Side-chain changes in an antibody Fv modelled against a DUF951 domain-containing protein

The starting design is an antibody Fv, a pair of heavy-chain and light-chain variable domains, that has no reliably predicted position on its target, a DUF951 domain-containing protein. All structures and outcomes here are computed, with a structure prediction standing in for any assay.

Target sequence: MTGPQKFYLGDIVRMRKTHPCGSDRWEVLRVGMDFRIRCLGCGHLVMMPRRKFERAVRQVLGGPNRPPAEDTGTPAGAGS

Starting design: VH: EVQLQESGPSLVKPSQTLSLTCSVTGDSKRAGSISWIRKFPGNKLEYMGYITKEGNTAYHPSLKSRISITRDTSKNQHYLQLSSVTTEDTATYYCANLNLEYWGEGTLVTVSA VL: DIVLTQSPATLSVTPGDSVSLSCRASQSIIILLHWYQQKSHESPRLLIKYASESISGIPSRFSGSGSGTDFTLSINSVETEDFGMYFCQQSLKKISTFGGGTKLEIK

The two are predicted to dock like this:
């Protein structure tokens, strides 16, 4: 079962659109109903509603607060 | 294409303030936020701090008491001031855009009596 | 502070050899690791960003890999113009840090 994508403080994301500075990498500084993000190319700060942010993100690249990926076992029991 | 160029004195006496200018030409939107970096003798690089296009600054903790980064957006110029210099501040000083993709040519500053 | 430790400090090779340069971070920096080349009397030149992303105008013999704390710059078939200093740089924190560098020199 897949759930909604979770975002954590400090996540680094690639946005679908490139910022005018030439970068598409952003750091998440606030999570919740509104997101605050910082462009890593020029430091510009933006605040946007969660749903707008979710539509704008191409990829989550990682973050210091993300749970580590664990070796996923076979669902529905042992073995594969 | 964007070009960055450092300028300022090449020799500064101990206890004085080192003042450098970074001039940005060409596609200046790619360098609206500026970082200052220095390279010591022995090939060690130190990130000194930055100023964003909105005017927000951040400084290396070891330099906070002595450093000031400012700008004049109408001139596309950014300024570094480092007060109370010692011979340990002898380095090549670079300006670059915030993500360090575009660098100036660097300017050697020697601190000597 | 995030410390980046580069190894080896010096790497002596013959043109045509393939080499790997290591950068290790004192804590996870995700993929926020960038590689630079600096030749004598030149400014640093960005080679690889975000651990593995290529840069327009950089020869394809340069590639990067890694995530978390362990990163590698690979140069496939070193050419004579590749000799010089190589630095890694982390951009996770507002105040970035650089590795101590690896000198790539002719054997």
């Amino acid at each position: 079962m897949t759930g909604p994508q979770k975002f954590y403080l400090g996540d680094i994301v690639r946005m679908r659109k490139t910022h005018p500075c030439g970068s598409d990498r952003w750091e998440v500084l606030r999570v919740g109903m509104d997101f605050r993000i910082r462009c890593l190319g020029c430091g510009h700060l933006v605040m946007m509603p969660r749903r707008k942010f979710e539509r704008a993100v191409r990829q989550v690249l990682g973050g210091p607060n993300r749970p580590p990926a664990e070796d996923t076992g076979t669902p529905a029991g042992a073995g594969s | 294409e964007v070009q960055l160029q450092e300028s300022g004195p090449s020799l500064v006496k101990p206890s004085q303030t080192l003042s450098l200018t970074c001039s940005v030409t060409g596609d200046s939107k790619r360098a609206g936020s500026i970082s200052w970096i220095r390279k010591f003798p022995g090939n060690k690089l130190e990130y000194m701090g930055y100023i964003t296009k909105e005017g927000n600054t951040a400084y290396h903790p070891s330099l906070k008491s002595r450093i000031s980064i400012t700008r004049d957006t109408s001139k596309n110029q950014h300024y570094l001031q480092l007060s109370s210099v010692t011979t340990e501040d002898t380095a090549t000083y670079y300006c670059a855009n915030l993500n360090l993709e575009y660098w100036g040519e660097g300017t050697l500053v020697t601190v000597s009596a | 502070d995030i410390v980046l430790t580069q190894s080896p400090a010096t790497l002596s090779v013959t043109p045509g050899d393939s080499v790997s340069l290591s950068c290790r971070a004192s804590q996870s920096i995700i993929i926020l690791l960038h590689w630079y080349q600096q030749k004598s009397h030149e400014s640093p030149r960005l080679l690889i960003k975000y651990a593995s992303e290529s840069i327009s105008g950089i020869p394809s013999r340069f590639s990067g890999s890694g995530s978390g704390t362990d990163f590698t710059l690979s140069i496939n078939s070193v050419e004579t113009e590749d000799f010089g200093m190589y630095f890694c740089q982390q951009s996770l924190k507002k105040i970035s840090t650089f590795g101590g560098g690896t000198k790539l020199e002719i054997k």

Residues are numbered sequentially along each chain, without an antibody numbering scheme. Each mutant is made from, and compared with, the best design so far, called the parent sequence.

For heavy-chain p.Lys29Ile/p.Leu98Gly, the prediction is poorer binding. The changes remove a positive charge from CDR-H1 and a hydrophobic side chain from CDR-H3. Neither parent nor mutant docks convincingly, so contacts cannot explain the result.

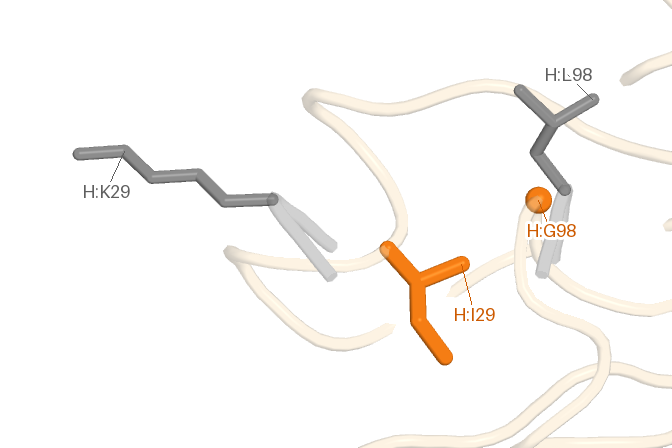
Heavy-chain p.Lys29Ile/p.Leu98Gly, with the old binder laid onto the new pose, old side chains gray and new ones orange; target residues, blue in the close-ups, are too distant to be drawn here. Each close-up shows one of several predicted models, with close polar atoms joined by dashes; the description keeps to bonds found in a majority of the models.

Heavy-chain p.Thr52Asp/light-chain p.Leu32Glu gives a predicted loss of affinity. CDR-H2 and CDR-L1 each acquire a carboxylate, but the placement of the Fv remains uncertain.

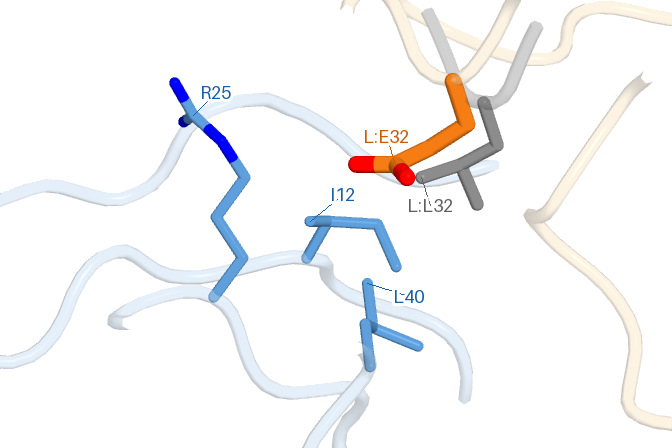
Light-chain p.Leu32Glu, with target Ile12, Arg25 and Leu40.

Light-chain p.Leu92Trp is expected to weaken the complex. The large indole ring in CDR-L3 yields no dependable pose from which to infer a reason.

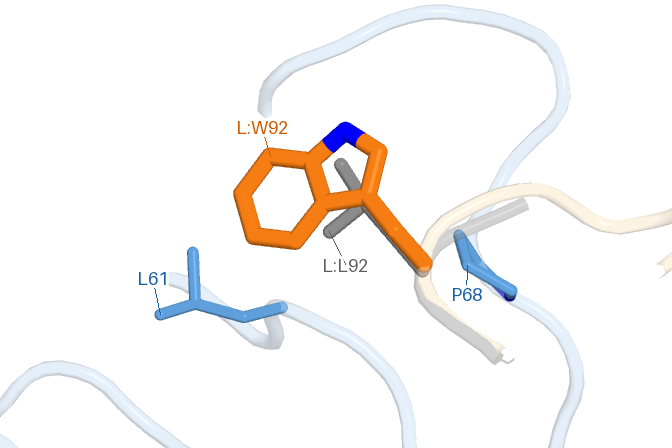
Light-chain p.Leu92Trp, with the old binder laid onto the new pose and target Leu61 and Pro68 drawn.

If the binder carries heavy-chain p.Leu98Pro, it is predicted to bind less strongly. Proline restricts the CDR-H3 backbone, yet the Fv still finds no definite site.

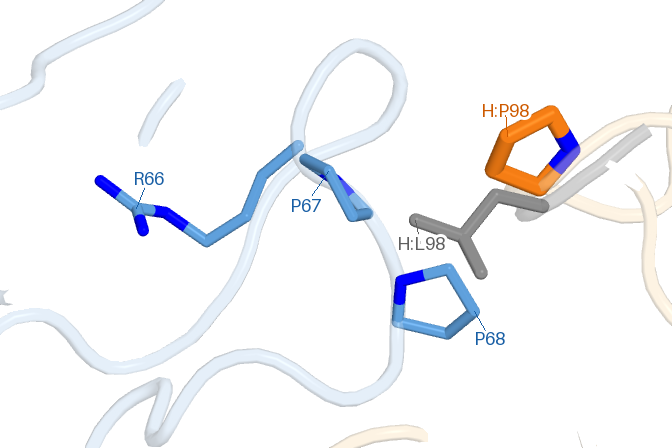
Heavy-chain p.Leu98Pro, with the old binder laid onto the new pose and target Arg66, Pro67 and Pro68 drawn.

With heavy-chain p.Leu98Pro/p.Glu101Arg in place, modelled binding is weaker than for the parent sequence. Adding a charge reversal in CDR-H3 to the proline leaves the pose unresolved, and the starting design remains the parent.

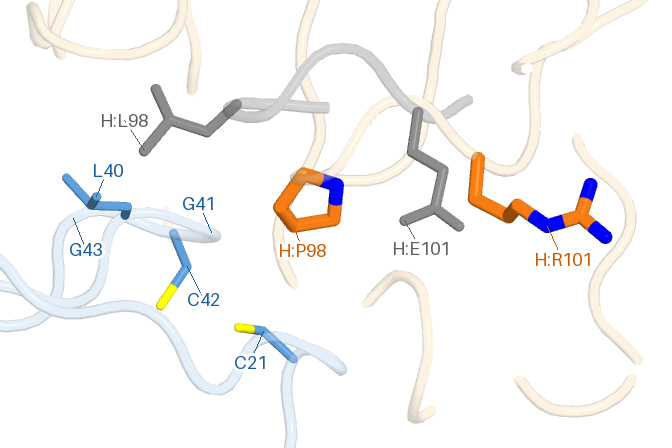
Heavy-chain p.Leu98Pro/p.Glu101Arg, with target Cys21, Leu40, Gly41, Cys42 and Gly43.

The light-chain p.Ile31Asp mutant is predicted to bind far more tightly than the parent sequence. The Fv now docks with confidence, and the new CDR-L1 aspartate forms a salt bridge with target Arg25, a strand residue. Isoleucine offers nothing to a guanidinium group, whereas a carboxylate complements both its charge and its hydrogen-bond donors, which plausibly fixes the orientation of the binder. This mutant becomes the parent sequence.

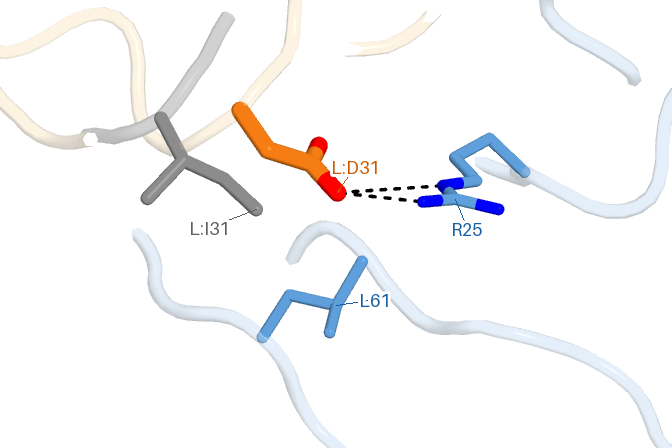
Light-chain p.Ile31Asp, with target Arg25 and Leu61.

For light-chain p.Lys94Trp, the computed result is poorer binding. The CDR-L3 lysine lies against target Arg38, bringing two positive charges together. Tryptophan removes that pairing and still touches Arg38, but light-chain Leu32 loses its packing against target Arg25. The bulky ring may shift the neighbouring loop, at a cost greater than any relief of repulsion. The lysine is kept.

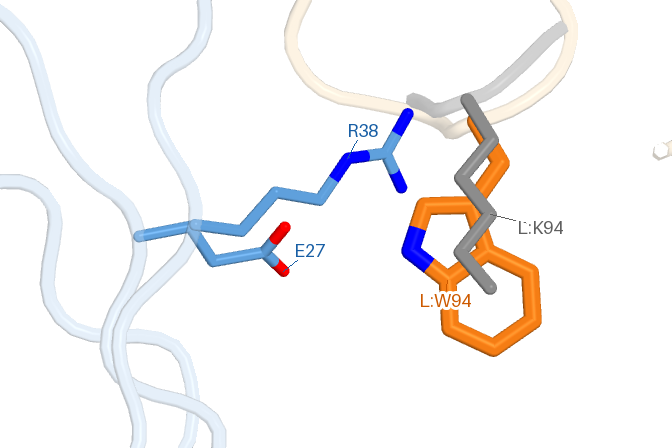
Light-chain p.Lys94Trp, with target Glu27 and Arg38.

Heavy-chain p.Thr52Asn brings a large predicted loss of affinity. In CDR-H2, the threonine rests on target Gly43, whereas asparagine only grazes Cys42 and Gly43. Glycine exposes its backbone to close approach, and a compact, branched side chain with a methyl group probably fits that surface better than a polar amide. The threonine stays.

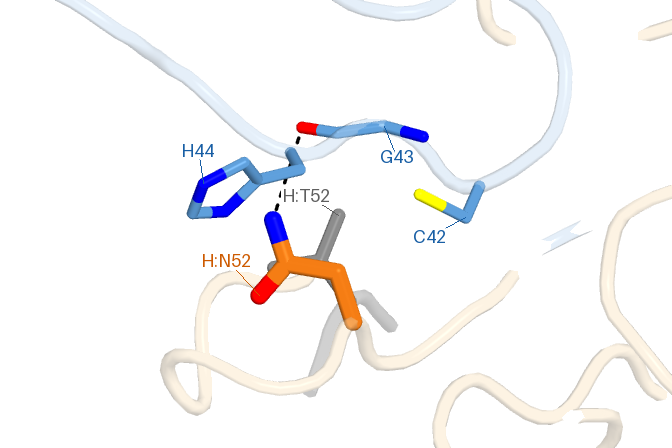
Heavy-chain p.Thr52Asn, with target Cys42, Gly43 and His44.

Heavy-chain p.Ser33Gly/light-chain p.Tyr50Ile is expected to weaken the complex greatly. In the parent, heavy-chain Ser33 in CDR-H1 packs against target Cys42 and hydrogen-bonds to its backbone, while light-chain Tyr50 in CDR-L2 hydrogen-bonds to target Ser23 and lies against Arg25. With both hydroxyls and the aromatic ring gone, the Fv no longer has a reliable pose. Either change could be responsible, and neither is retained.

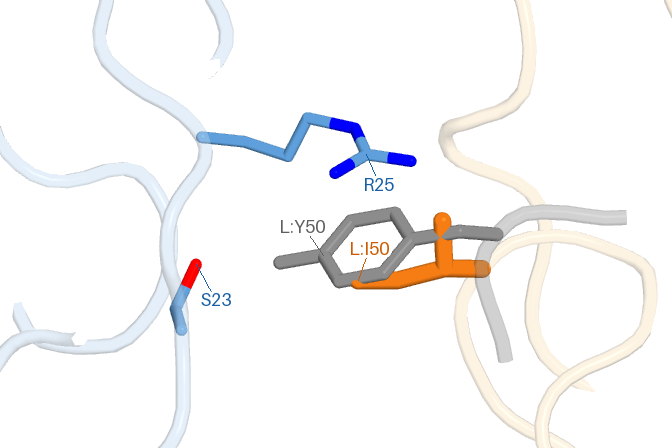
Light-chain p.Tyr50Ile, with target Ser23 and Arg25.

If heavy-chain p.Asn56Leu/p.Asn99Asp is introduced, the Fv is predicted to bind less strongly. Position 56 in CDR-H2 only brushes target Leu45 with either side chain. Position 99 in CDR-H3 keeps its packing and its backbone-to-backbone hydrogen bond with target Gly41. The differences lie elsewhere: heavy-chain Arg30 gains contact with target Cys21, but heavy-chain Thr52 and Glu54 lose their packing on target Gly43 and His44, respectively. A loosening of CDR-H2 may explain the decline, and the parent is unchanged.

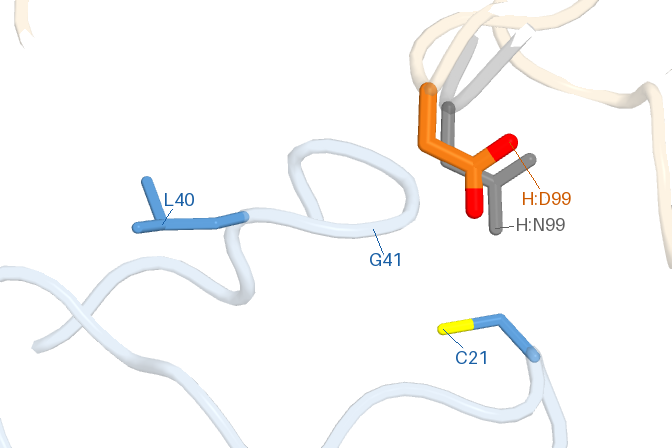
Heavy-chain p.Asn99Asp, with target Cys21, Leu40 and Gly41.

With heavy-chain p.Ala31Gly/p.Thr52Asp in place, predicted binding is weaker than for the parent sequence. Position 31 in CDR-H1 has no persistent target contact before or after. Aspartate at 52, like asparagine, merely skims target Cys42 and Gly43, and heavy-chain Glu54 again loses its packing on target His44. This is consistent with a need for threonine, although the glycine may contribute. Both changes are dropped.

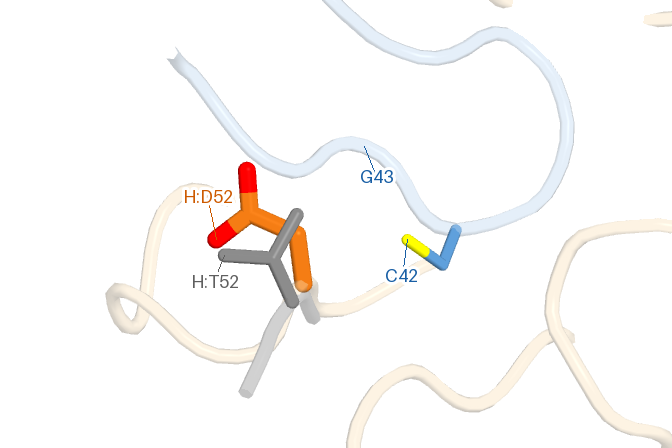
Heavy-chain p.Thr52Asp, with target Cys42 and Gly43.

The heavy-chain p.Leu98Gly/p.Asn99Pro mutant should, by prediction, bind more tightly than the parent sequence. Leu98 packs against target Gly41 and Cys42, which the glycine hardly reaches. Proline, having no amide hydrogen, replaces the backbone hydrogen bond between Asn99 and target Gly41 with packing on both Cys21 and Gly41. A flexible residue beside a rigid ring may let CDR-H3 follow these target loops more closely, but the two contributions cannot be separated. The earlier mutant containing p.Leu98Gly had a different partner change and no settled pose, so it says little about this setting. Both changes enter the parent sequence.

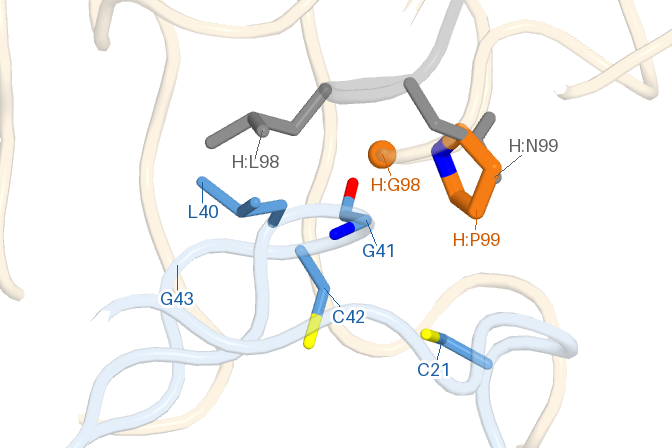
Heavy-chain p.Leu98Gly/p.Asn99Pro, with target Cys21, Leu40, Gly41, Cys42 and Gly43.

For light-chain p.Ile30Tyr/p.Tyr50His, the prediction is improved binding. Ile30 in CDR-L1 contacts target Ile12, Leu61 and Gly62, and the longer tyrosine covers the same patch while extending to Gly63. Histidine at 50 gives up the hydrogen bond to target Ser23 but keeps a ring against Arg25, so that bond appears dispensable. Light-chain Lys94 also ceases to hold its charge close to target Arg38. Broader packing and reduced repulsion could both help, though neither change is tested alone. The pair is carried forward.

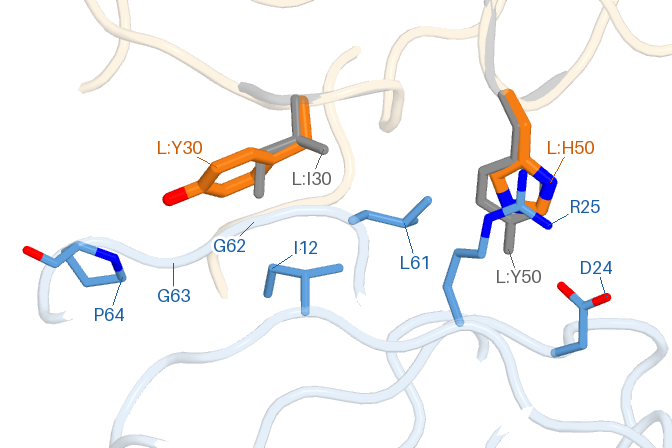
Light-chain p.Ile30Tyr/p.Tyr50His, with target Ile12, Asp24, Arg25, Leu61, Gly62, Gly63 and Pro64.

Light-chain p.Asp31Ile produces a large predicted loss of affinity. Restoring the original isoleucine removes the salt bridge to target Arg25, and the pose becomes uncertain once more. The changes accumulated in the meantime evidently cannot substitute for the aspartate, which is retained.

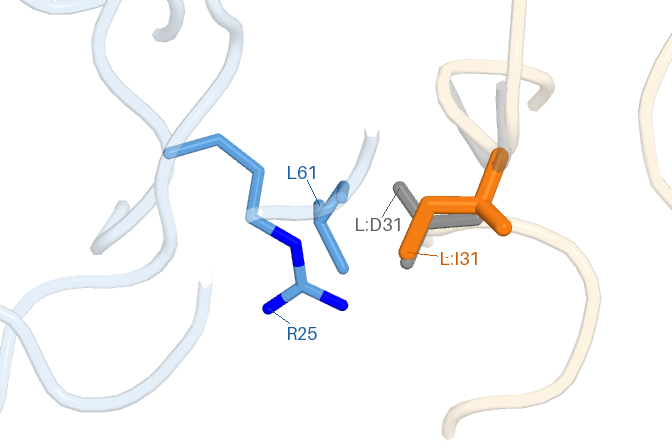
Light-chain p.Asp31Ile, with the mutant laid onto the parent's pose and target Arg25 and Leu61 drawn.

Heavy-chain p.Ser33Asn/p.Thr52Asn is expected to weaken the complex substantially. Asparagine at 33 preserves both the packing on target Cys42 and the hydrogen bond to its backbone, while asparagine at 52 again trades a close fit on Gly43 for marginal contact. Since p.Thr52Asn alone was strongly unfavorable in an earlier parent, it is the likelier cause. Neither change is adopted.

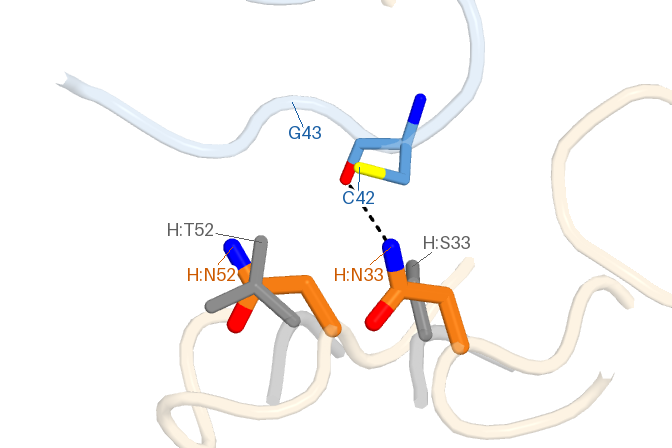
Heavy-chain p.Ser33Asn/p.Thr52Asn, with target Cys42 and Gly43.

If the binder receives heavy-chain p.Thr52Asp/p.Pro99Val, it is predicted to bind far less strongly. The aspartate again makes only glancing contact with target Cys42 and Gly43. Valine keeps contact with target Gly41 but touches Ser23 in place of Cys21, and heavy-chain Ser33 loses its hydrogen bond to the Cys42 backbone. Together the changes seem to unsettle the heavy chain's hold on this loop, and the parent stands.

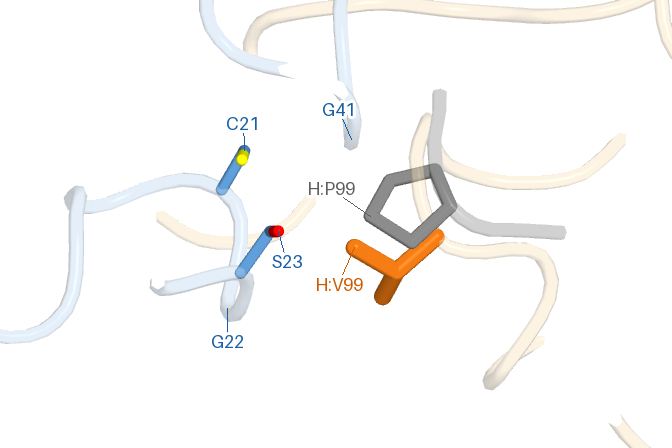
Heavy-chain p.Pro99Val, with target Cys21, Gly22, Ser23 and Gly41.

With heavy-chain p.Ser33Gly/light-chain p.Asp31Asn in place, modelled binding is far weaker than for the parent sequence. Glycine removes the serine side chain that lies against target Cys42, and asparagine, though shaped like aspartate, lacks the charge for a salt bridge with target Arg25. No trustworthy pose remains. The result fits a requirement for negative charge at light-chain position 31, but does not establish it, because the other p.Ser33Gly mutant also loses its pose.

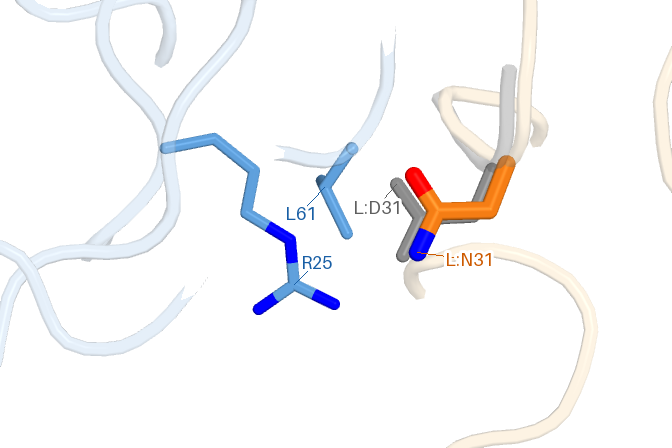
Light-chain p.Asp31Asn, with the mutant laid onto the parent's pose and target Arg25 and Leu61 drawn.

The best design overall therefore combines heavy-chain p.Leu98Gly/p.Asn99Pro with light-chain p.Ile30Tyr/p.Ile31Asp/p.Tyr50His. It has a confidently modelled interface and is predicted to bind far better than the starting design.

Final design: VH: EVQLQESGPSLVKPSQTLSLTCSVTGDSKRAGSISWIRKFPGNKLEYMGYITKEGNTAYHPSLKSRISITRDTSKNQHYLQLSSVTTEDTATYYCANGPLEYWGEGTLVTVSA VL: DIVLTQSPATLSVTPGDSVSLSCRASQSIYDLLHWYQQKSHESPRLLIKHASESISGIPSRFSGSGSGTDFTLSINSVETEDFGMYFCQQSLKKISTFGGGTKLEIK

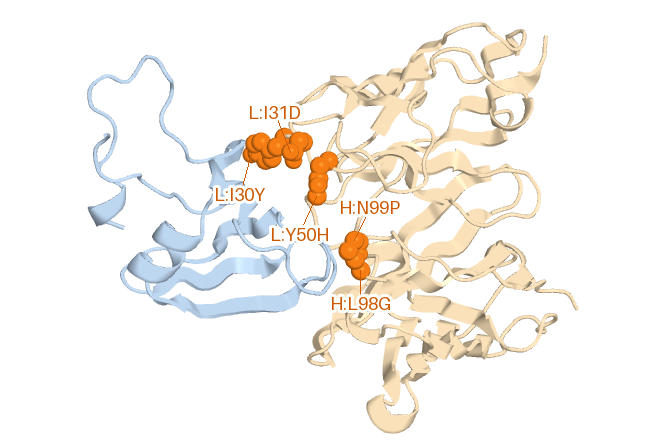
The whole final complex, with the target pale blue, the binder pale orange and the side chains that differ from the start as orange spheres.

Above all, the predictions favor a binder that surrounds target Arg25 with complementary side chains. Light-chain Asp31 supplies the decisive salt bridge, light-chain Glu53 also pairs with the arginine, and light-chain His50 and Leu32 pack against it, the leucine touching target Leu40 as well. Nearby, target Ile12 and the Leu61 to Gly63 stretch accommodate a broad aromatic ring, light-chain Tyr30, with light-chain Leu92 also resting on Ile12.

On the heavy-chain side, the predictions favor compact residues that fit closely against the target's cysteine- and glycine-rich loops: Thr52 on target Gly43, a small hydrogen-bonding residue such as Ser33 at Cys42, and the Gly98 and Pro99 pair, whose proline meets Cys21 and Gly41. Heavy-chain Arg30 lies against target Cys21 and Gly22, and heavy-chain Glu54 hydrogen-bonds to target His44.

The changes to avoid, on this computed evidence, are a return to isoleucine at light-chain position 31, asparagine at heavy-chain position 52, and tryptophan in place of light-chain Lys94 beside target Arg38. Aspartate at heavy-chain position 52 and glycine at heavy-chain position 33 also appear unfavorable, although each is seen only in combination with other changes.